Side-chain chemistry at the interface of a minibinder and a HIT family protein

A site that mixes greasy strands with polar loops asks a binder to do two things at once: cover nonpolar side chains, and accommodate the charges and hydrogen-bonding groups around them. The HIT family protein from Actinomycetes presented such a site to a 90-residue minibinder. All structures and binding effects described here were computed, and none was measured.

The target sequence, possibly one domain of the protein, was: MSGRTPVTVVAETDAVLAFEHTHPSHPVHIVVMPKQHTPSLVDLGEGGDALLLKVLTVARDVAARVQEEHGAARVTANLGSYQESEHLHIHVTYGHQLESA

The starting binder sequence was: MKAKSLKFYYENGYDEVLEIEFESGTILKLTAKKDGSFSFEIENYNKDSPLDELIDVLKKEKKAFLAPLDKNTVLLFVGKETFEFEEVKN

Folding the sequences together gives this model.
């Protein structure tokens, strides 16, 4: 029995990782996040605006591809009670919200 | 992989720490730096095929990245491999 979980990495730079969510909330659900700890969109930690720009550059490219493929894309950053972990996630999604898994 | 206890936190502003207690009682602690270098410790080792597979990968690879998905789920990217840890209900 393997302990591995297959995950599709969509993009990776030295500072940023983008991958398909393993428990997606939408038919297309890609997470873009900084590799360095970044508490939230409004609390950027030591990486500051420079790291945020790197994250958003990757997210923009991912969103453009989702829009090209599907005709639309939504880009979301959650704050407060909407935020599910203490690390910045930029969600790129398409389609109707799925029933939670 | 199912965990009896799953704790993810940051140290020194940067270091990512994942502490996992498996249902077997085995405890894994992994510490990853922002450059991807990491170390790990195993306590109360109990032979378990998925765990042994993870340990083999950790011994062979030099870079790891931890991605917390929510309060109960963390992904570990190590080399070209990915492992998901999910805490069972309290």
């Amino acid at each position: 029995m393997s302990g591995r979980t297959p995950v599709t990495v969509v993009a990776e730079t030295d500072a940023v990782l983008a991958f398909e969510h393993t428990h997606p909330s939408h038919p297309v659900h890609i997470v873009v996040m900084p590799k360095q700890h970044t508490p939230s969109l409004v609390d950027l930690g030591e990486g500051g605006d420079a790291l945020l720009l790197k994250v958003l550059t990757v997210a923009r490219d991912v969103a453009a591809r989702v829009q090209e493929e599907h005709g639309a894309a939504r880009v979301t950053a959650n704050l407060g009670s909407y935020q599910e972990s203490e690390h910045l996630h930029i969600h790129v999604t398409y389609g109707h919200q799925l029933e939670s898994a | 992989m199912k965990a009896k206890s799953l704790k993810f936190y940051y140290e020194n502003g940067y270091d990512e720490v994942l502490e996992i207690e498996f249902e077997s009682g085995t405890i894994l602690k992994l510490t990853a730096k922002k450059d991807g270098s990491f170390s790990f410790e195993i306590e109360n080792y109990n032979k378990d095929s998925p765990l042994d597979e993870l340990i083999d990968v950790l011994k062979k690879e030099k870079k790891a990245f931890l991605a917390p998905l929510d309060k109960n789920t963390v992904l570990l990217f190590v080399g070209k491999e990915t492992f998901e840890f999910e805490e069972v209900k309290n």

In the starting model, binder F65, A67, L69, L75 and F77 covered a nonpolar patch formed by target V7, V9, L17, F19 and M33. Binder E53 and the seventh strand, from E81 to E84, met the target's N-terminal segment, while binder Y10 and P68 to K71 reached its polar loops. Each trial mutated the best design so far, called the baseline, and was compared with it.

The first trial combined P50K, in the binder's first helix, with E84R, in its seventh strand, and predicted binding was far weaker. P50 had only grazed target M1 and G3, whereas binder E84 had lain against target T5 and hydrogen-bonded to H23. The variant could not be placed on the target with confidence, so the effects of the two new positive charges could not be separated.

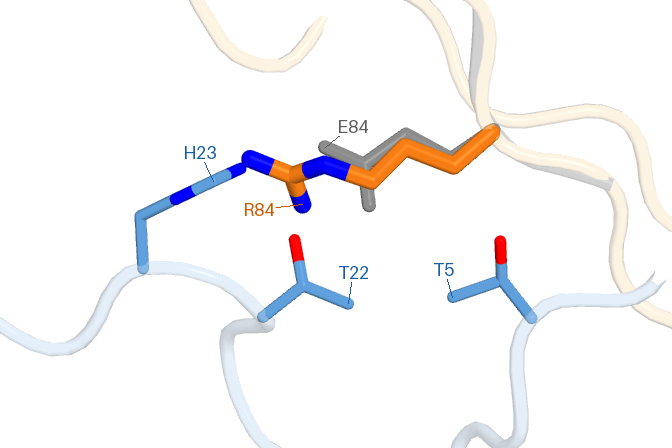
E84R, laid onto the baseline's pose near target T5, T22 and H23, with the old side chain gray, the new one orange and target residues blue. Each close-up shows one of several predicted models, with close polar atoms joined by dashes; only those that persist from model to model count as bonds in the text.

E53D, also in the first helix, left predicted binding essentially unchanged. Aspartate kept the glutamate's salt bridge to target R4 and its hydrogen bonds to S2 and the backbone of G3, and binder S49 gained a hydrogen bond to the backbone of target M1. A shorter acid evidently served as well, but the baseline was retained.

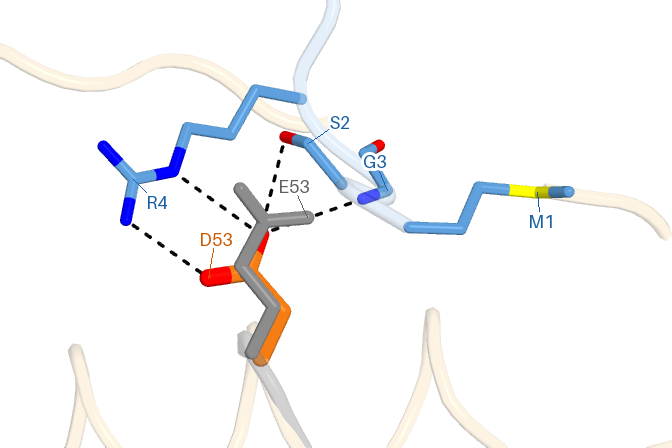
E53D beside target M1, S2, G3 and R4.

Mutating the seventh strand with E81L made no appreciable difference to expected affinity. Leucine still rested against target R4 but could not form the glutamate's salt bridge, and binder E53 and L75 lost some of their contacts. This ion pair appeared dispensable, perhaps because E53 still supplied a countercharge to the arginine.

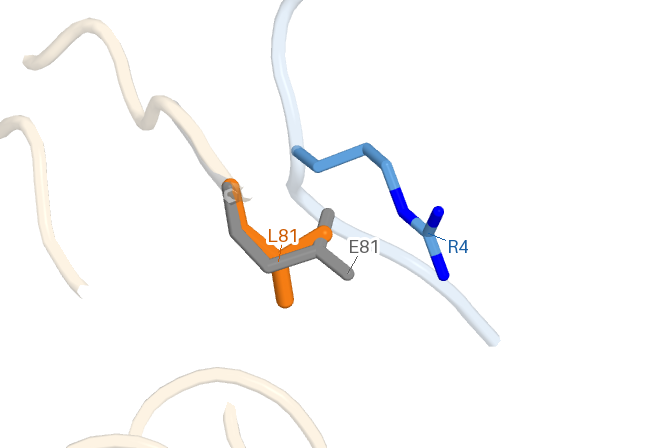
E81L next to target R4.

F77N, in the sixth strand, was predicted to impair binding. The phenylalanine had spanned target V7, V9, L17 and F19, of which asparagine reached only L17. Contacts shifted elsewhere too, with binder E53 releasing target S2. A small polar amide was probably a poor substitute for a broad ring on this greasy surface.

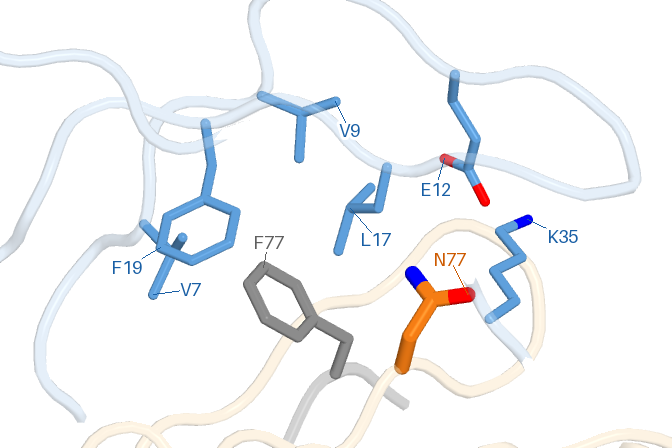
F77N among target V7, V9, E12, L17, F19 and K35.

With A67G in the fifth strand and K71Y in the following loop, predicted binding stayed about level. Alanine had touched target F19 and M33, while glycine only brushed M33, and binder F65 and F77 also lost some packing. Tyrosine preserved the main-chain hydrogen bond from position 71 to target E84 and added packing against that residue, and binder Y10 and E16 made new loop contacts. Gains may have offset losses, and neither mutation was kept.

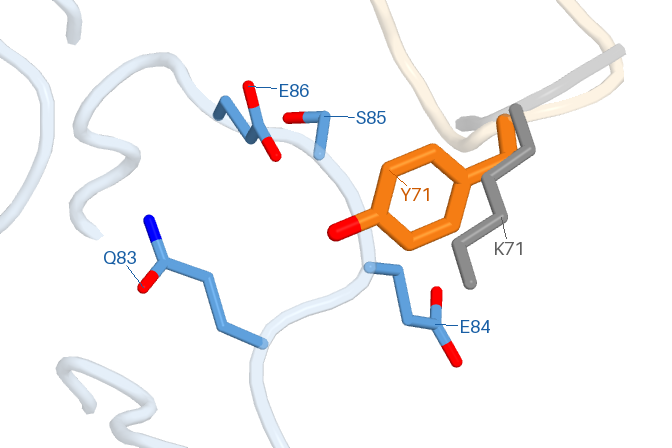
K71Y alongside target Q83, E84, S85 and E86.

The pairing of P68V and L75H was expected to reduce affinity sharply. Binder P68, in the fifth strand, had hydrogen-bonded through its backbone to target S85 and H89, and L75, in the sixth, had covered target V7, F19 and T22. No reliable bound arrangement emerged. Losing the proline's rigidity or placing a polar ring on nonpolar residues could each have been responsible.

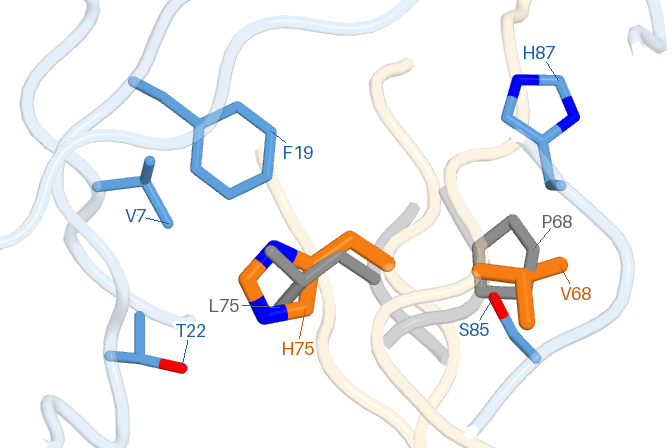
P68V and L75H with target V7, F19, T22, S85 and H87.

Predicted binding was weaker when P50E was combined with T82I. The new glutamate settled against target G3, and isoleucine reproduced the threonine's main-chain hydrogen bond to target T5 and its packing on V7. However, binder L75 and F77 both lost touch with target V7, and binder E84 lost its bond to H23. These changes could not be assigned to either mutation alone.

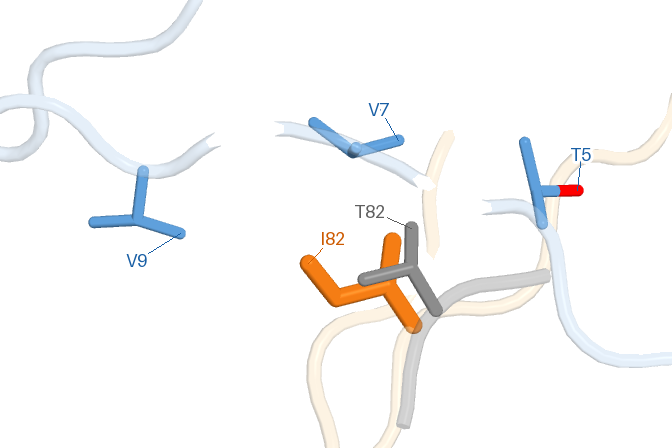
T82I near target T5, V7 and V9.

E84A had little effect on expected affinity. Alanine gave up the hydrogen bond to target H23 but kept the backbone hydrogen bond and packing with T5, while binder K34 came to rest on target Q36. The carboxylate at binder position 84 therefore seemed unnecessary in this design, although removing it brought no benefit.

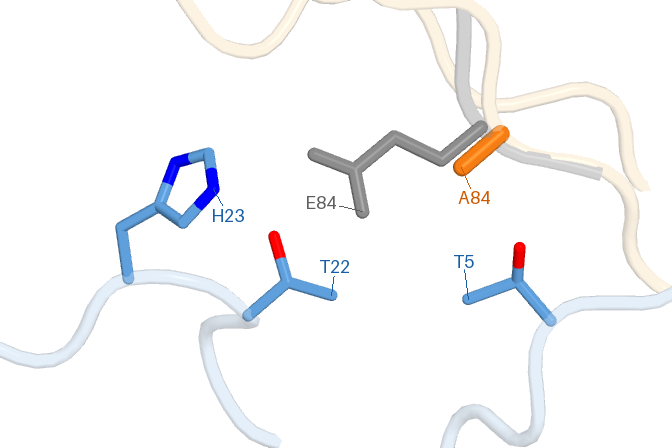
E84A facing target T5, T22 and H23.

The charge reversal E53K was predicted to impair binding. Glutamate had bonded to target S2, G3 and R4, but lysine merely skimmed M1, S2 and G3. Farther away, binder D70 and K71 lost their contacts with target E84. Together with the tolerated aspartate, this suggested that position 53 needed a negative charge to complement the arginine and accept the neighbouring hydrogen bonds.

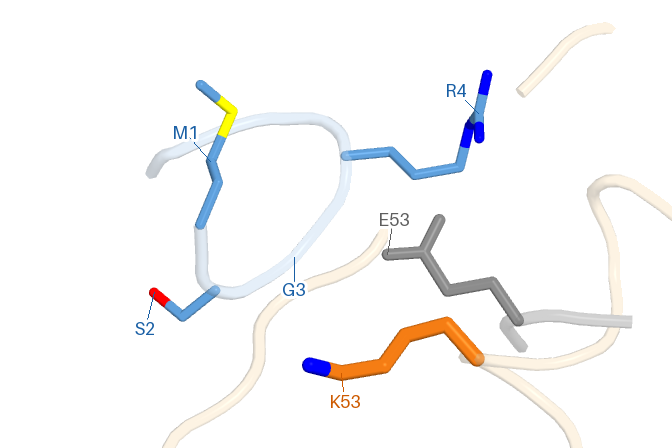
E53K beside target M1, S2, G3 and R4.

For A67R, predicted binding was much weaker. The alanine's methyl group had sat against target F19 and M33, and with arginine there the model found no convincing pose. Since glycine had been tolerated in a double mutant, the likely difficulty was fitting a long, charged side chain into a confined nonpolar space.

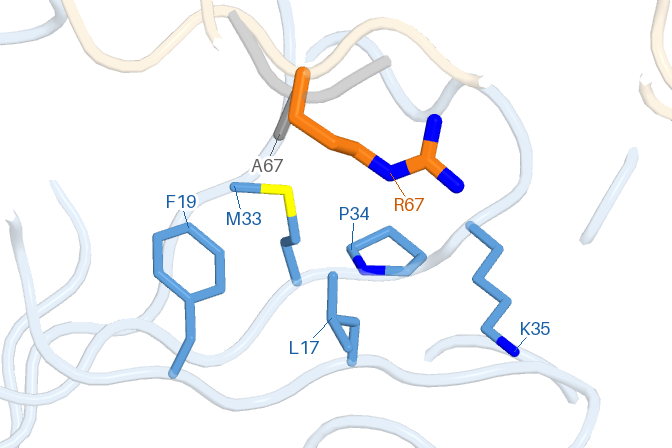
A67R with target L17, F19, M33, P34 and K35.

The next trial joined Y14D, in the second strand, to F65Y, in the fifth, and was predicted to improve binding. The contacts offered no simple explanation. Aspartate replaced the tyrosine's packing on target E46 with a nearby like charge, and Y65 kept contact with target K35 while losing L17 and M33. Binder E16 gained hydrogen bonds to target H37 and H87 as binder Y10 lost its bond to H37. Both mutations entered the baseline, with the credit unresolved.

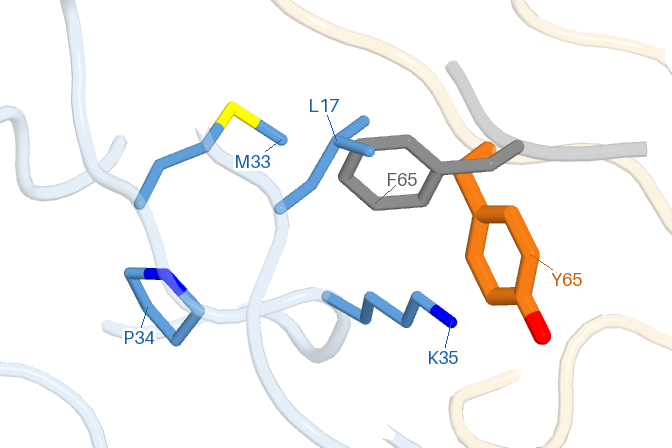
F65Y near target L17, M33, P34 and K35.

On this baseline, P68A with T82L was expected to reduce affinity severely. The proline had packed against target S85 and H87 and bonded through its backbone to S85 and H89, while the threonine had paired with the main chain of target T5 and touched V7. The variant had no dependable pose. Both replacements of P68 had now coincided with large predicted losses, but each had come with a second mutation.

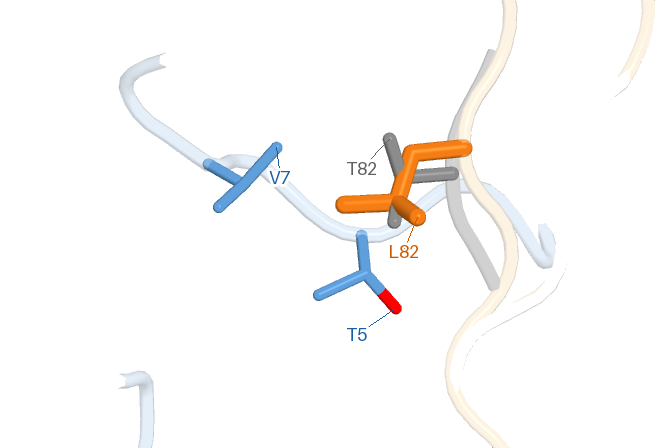
T82L next to target T5 and V7.

E84M gave weaker predicted binding. Methionine kept the backbone bond to target T5 and packed on T22 and H23, to which the glutamate had been hydrogen-bonded in this baseline. Binder E16 also lost its bond to target H37, and binder L69 its contact with H21. Because alanine had been tolerated earlier, the missing carboxylate alone was an incomplete explanation.

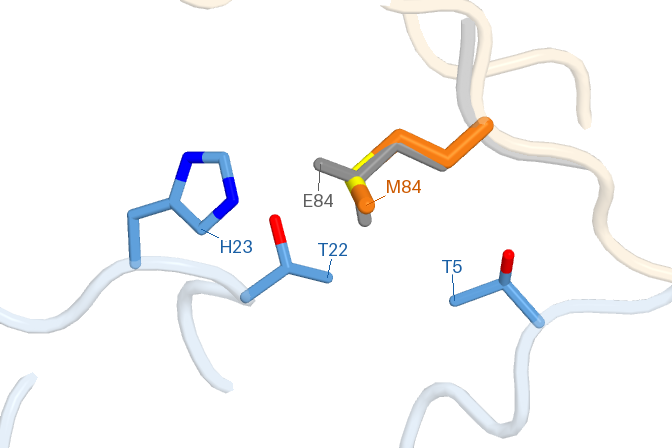
E84M facing target T5, T22 and H23.

Tested by itself, P50E was predicted to impair binding. Glutamate lay against target M1, S2 and G3, more closely than proline had, yet binder E16 lost its hold on target H37 and H87, while Y10 regained its bond to H37. The local contacts did not account for the decline. Proline may have helped shape the helix, and the earlier double mutant's loss need not have involved T82I.

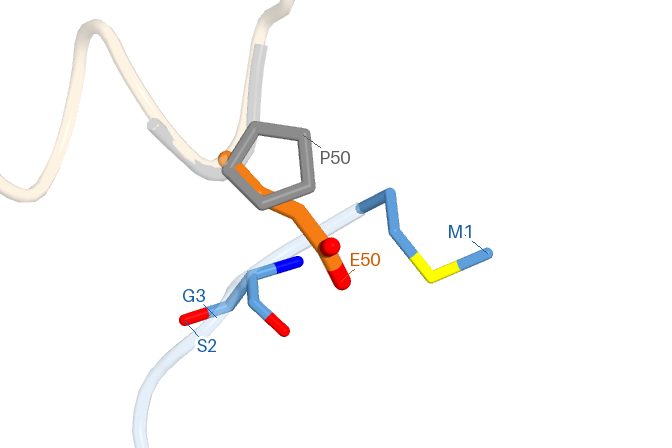
P50E beside target M1, S2 and G3.

E16S, in the second strand, was expected to enhance affinity. The glutamate had hydrogen-bonded to target H37 and H87, whereas serine made no persistent contact with the target. Binder Y10 formed a hydrogen bond to H87, although binder K34 lost a salt bridge to target E46 and P68 its packing on H87. The smaller residue may have let the tyrosine engage the histidine, or spared a carboxylate the cost of shedding water. S16 was carried forward.

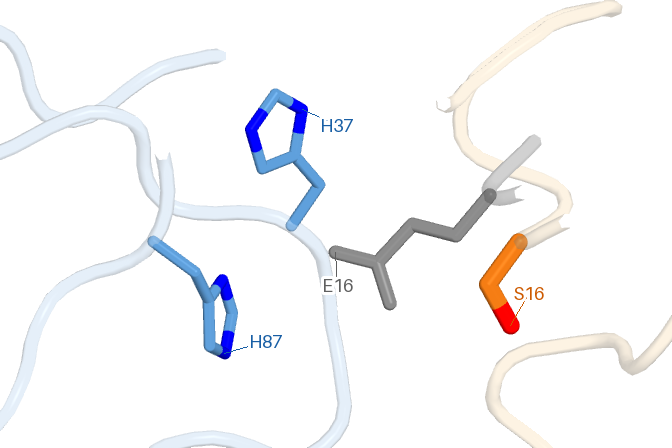
E16S near target H37 and H87.

When E84M was repeated with S16 present, predicted binding hardly moved. Methionine again replaced the hydrogen bonds to target T22 and H23 with packing, and this time the backbone bond to T5 was lost as well. Binder E86 gained a hydrogen bond to target H23, which may have compensated. The effect of methionine thus appeared to depend on the rest of the binder, and glutamate stayed.

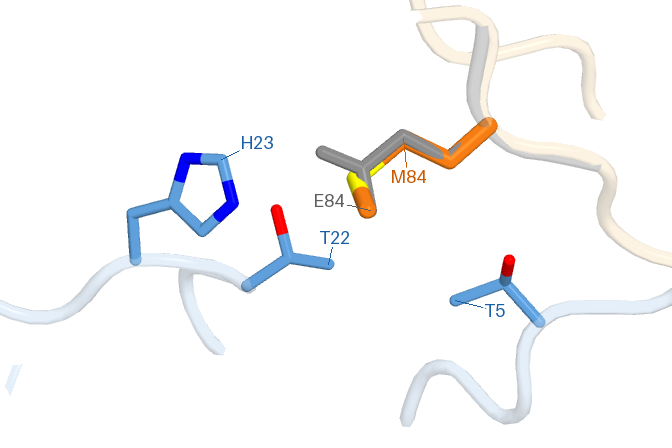
E84M in the S16 design, with target T5, T22 and H23.

The reversion Y65F produced stronger predicted binding. Tyrosine had contacted only target K35, and phenylalanine recovered L17 and M33 as well, although binder P68 lost its backbone bond to target S85. Without the hydroxyl, the ring presumably sat more comfortably on the nonpolar patch. This hinted that the earlier paired gain had come from Y14D, though that mutation was never tested alone. F65 returned to the baseline.

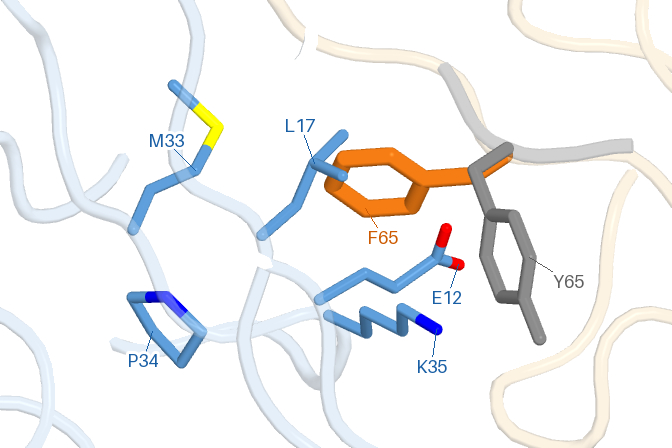
Y65F among target E12, L17, M33, P34 and K35.

At the same position, F65R was predicted to impair binding greatly. Arginine lost the phenylalanine's contacts with target L17 and M33 and lay against K35, bringing two positive charges together. Uncovered nonpolar surface and electrostatic repulsion probably both contributed, consistent with the preference for phenylalanine over the more polar tyrosine.

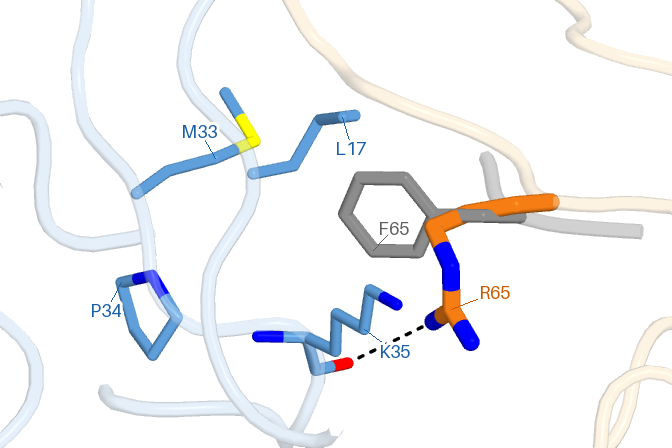
F65R near target L17, M33, P34 and K35.

E86M, in the binder's seventh strand, left expected affinity much as it was. Glutamate had only glanced against target H23, and methionine packed on it more fully. The added contact at this margin of the interface apparently counted for little, and the mutation was not adopted.

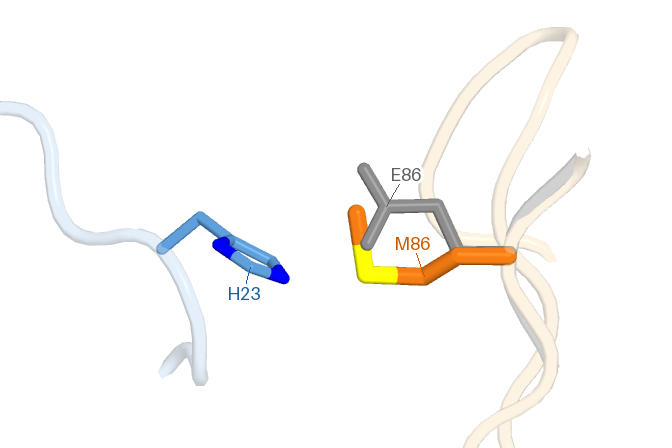
E86M next to target H23.

The best design overall was the baseline established by Y65F, which differed from the start only by Y14D and E16S. Its modelled interface was confident, and its predicted binding was far stronger than that of the starting design. Its sequence was: MKAKSLKFYYENGDDSVLEIEFESGTILKLTAKKDGSFSFEIENYNKDSPLDELIDVLKKEKKAFLAPLDKNTVLLFVGKETFEFEEVKN

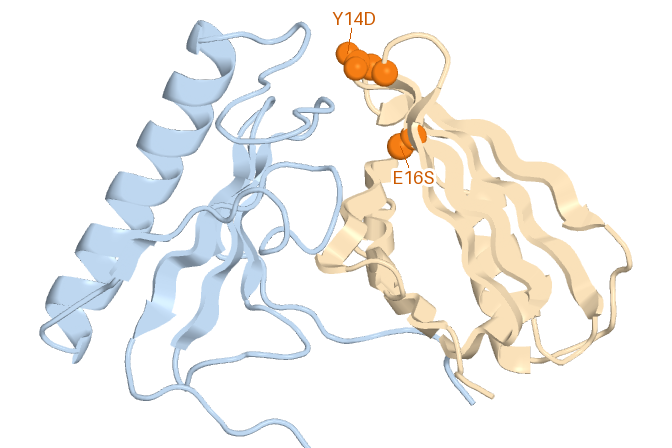
The final complex, with the target pale blue, the binder pale orange and the side chains that differ from the start shown as orange spheres.

Taken together, the predictions favored a binder that covered target V7, V9, L17, F19 and M33 with nonpolar side chains: phenylalanine at binder positions 65 and 77, and a small residue at 67. They argued against arginine at 65 or 67, asparagine at 77 and, more mildly, a hydroxyl on the ring at 65. The target's N-terminal segment called for an acid of either length at binder position 53, opposite target R4, rather than lysine, and proline was preferred to glutamate at 50. Binder P68, L75 and T82 seemed prudent to retain, although they were changed only in double mutants.

Around the polar loops, the predictions favored small polar residues at binder positions 14 and 16, most directly serine at 16, with Y10 meeting target H37 and H87. The acids at binder positions 81, 84 and 86 could each be replaced in at least one design, but nonpolar substitutes offered no predicted gain. What the models favored for this target was a well-covered hydrophobic patch and a countercharge for its R4, without charged side chains intruding on that patch.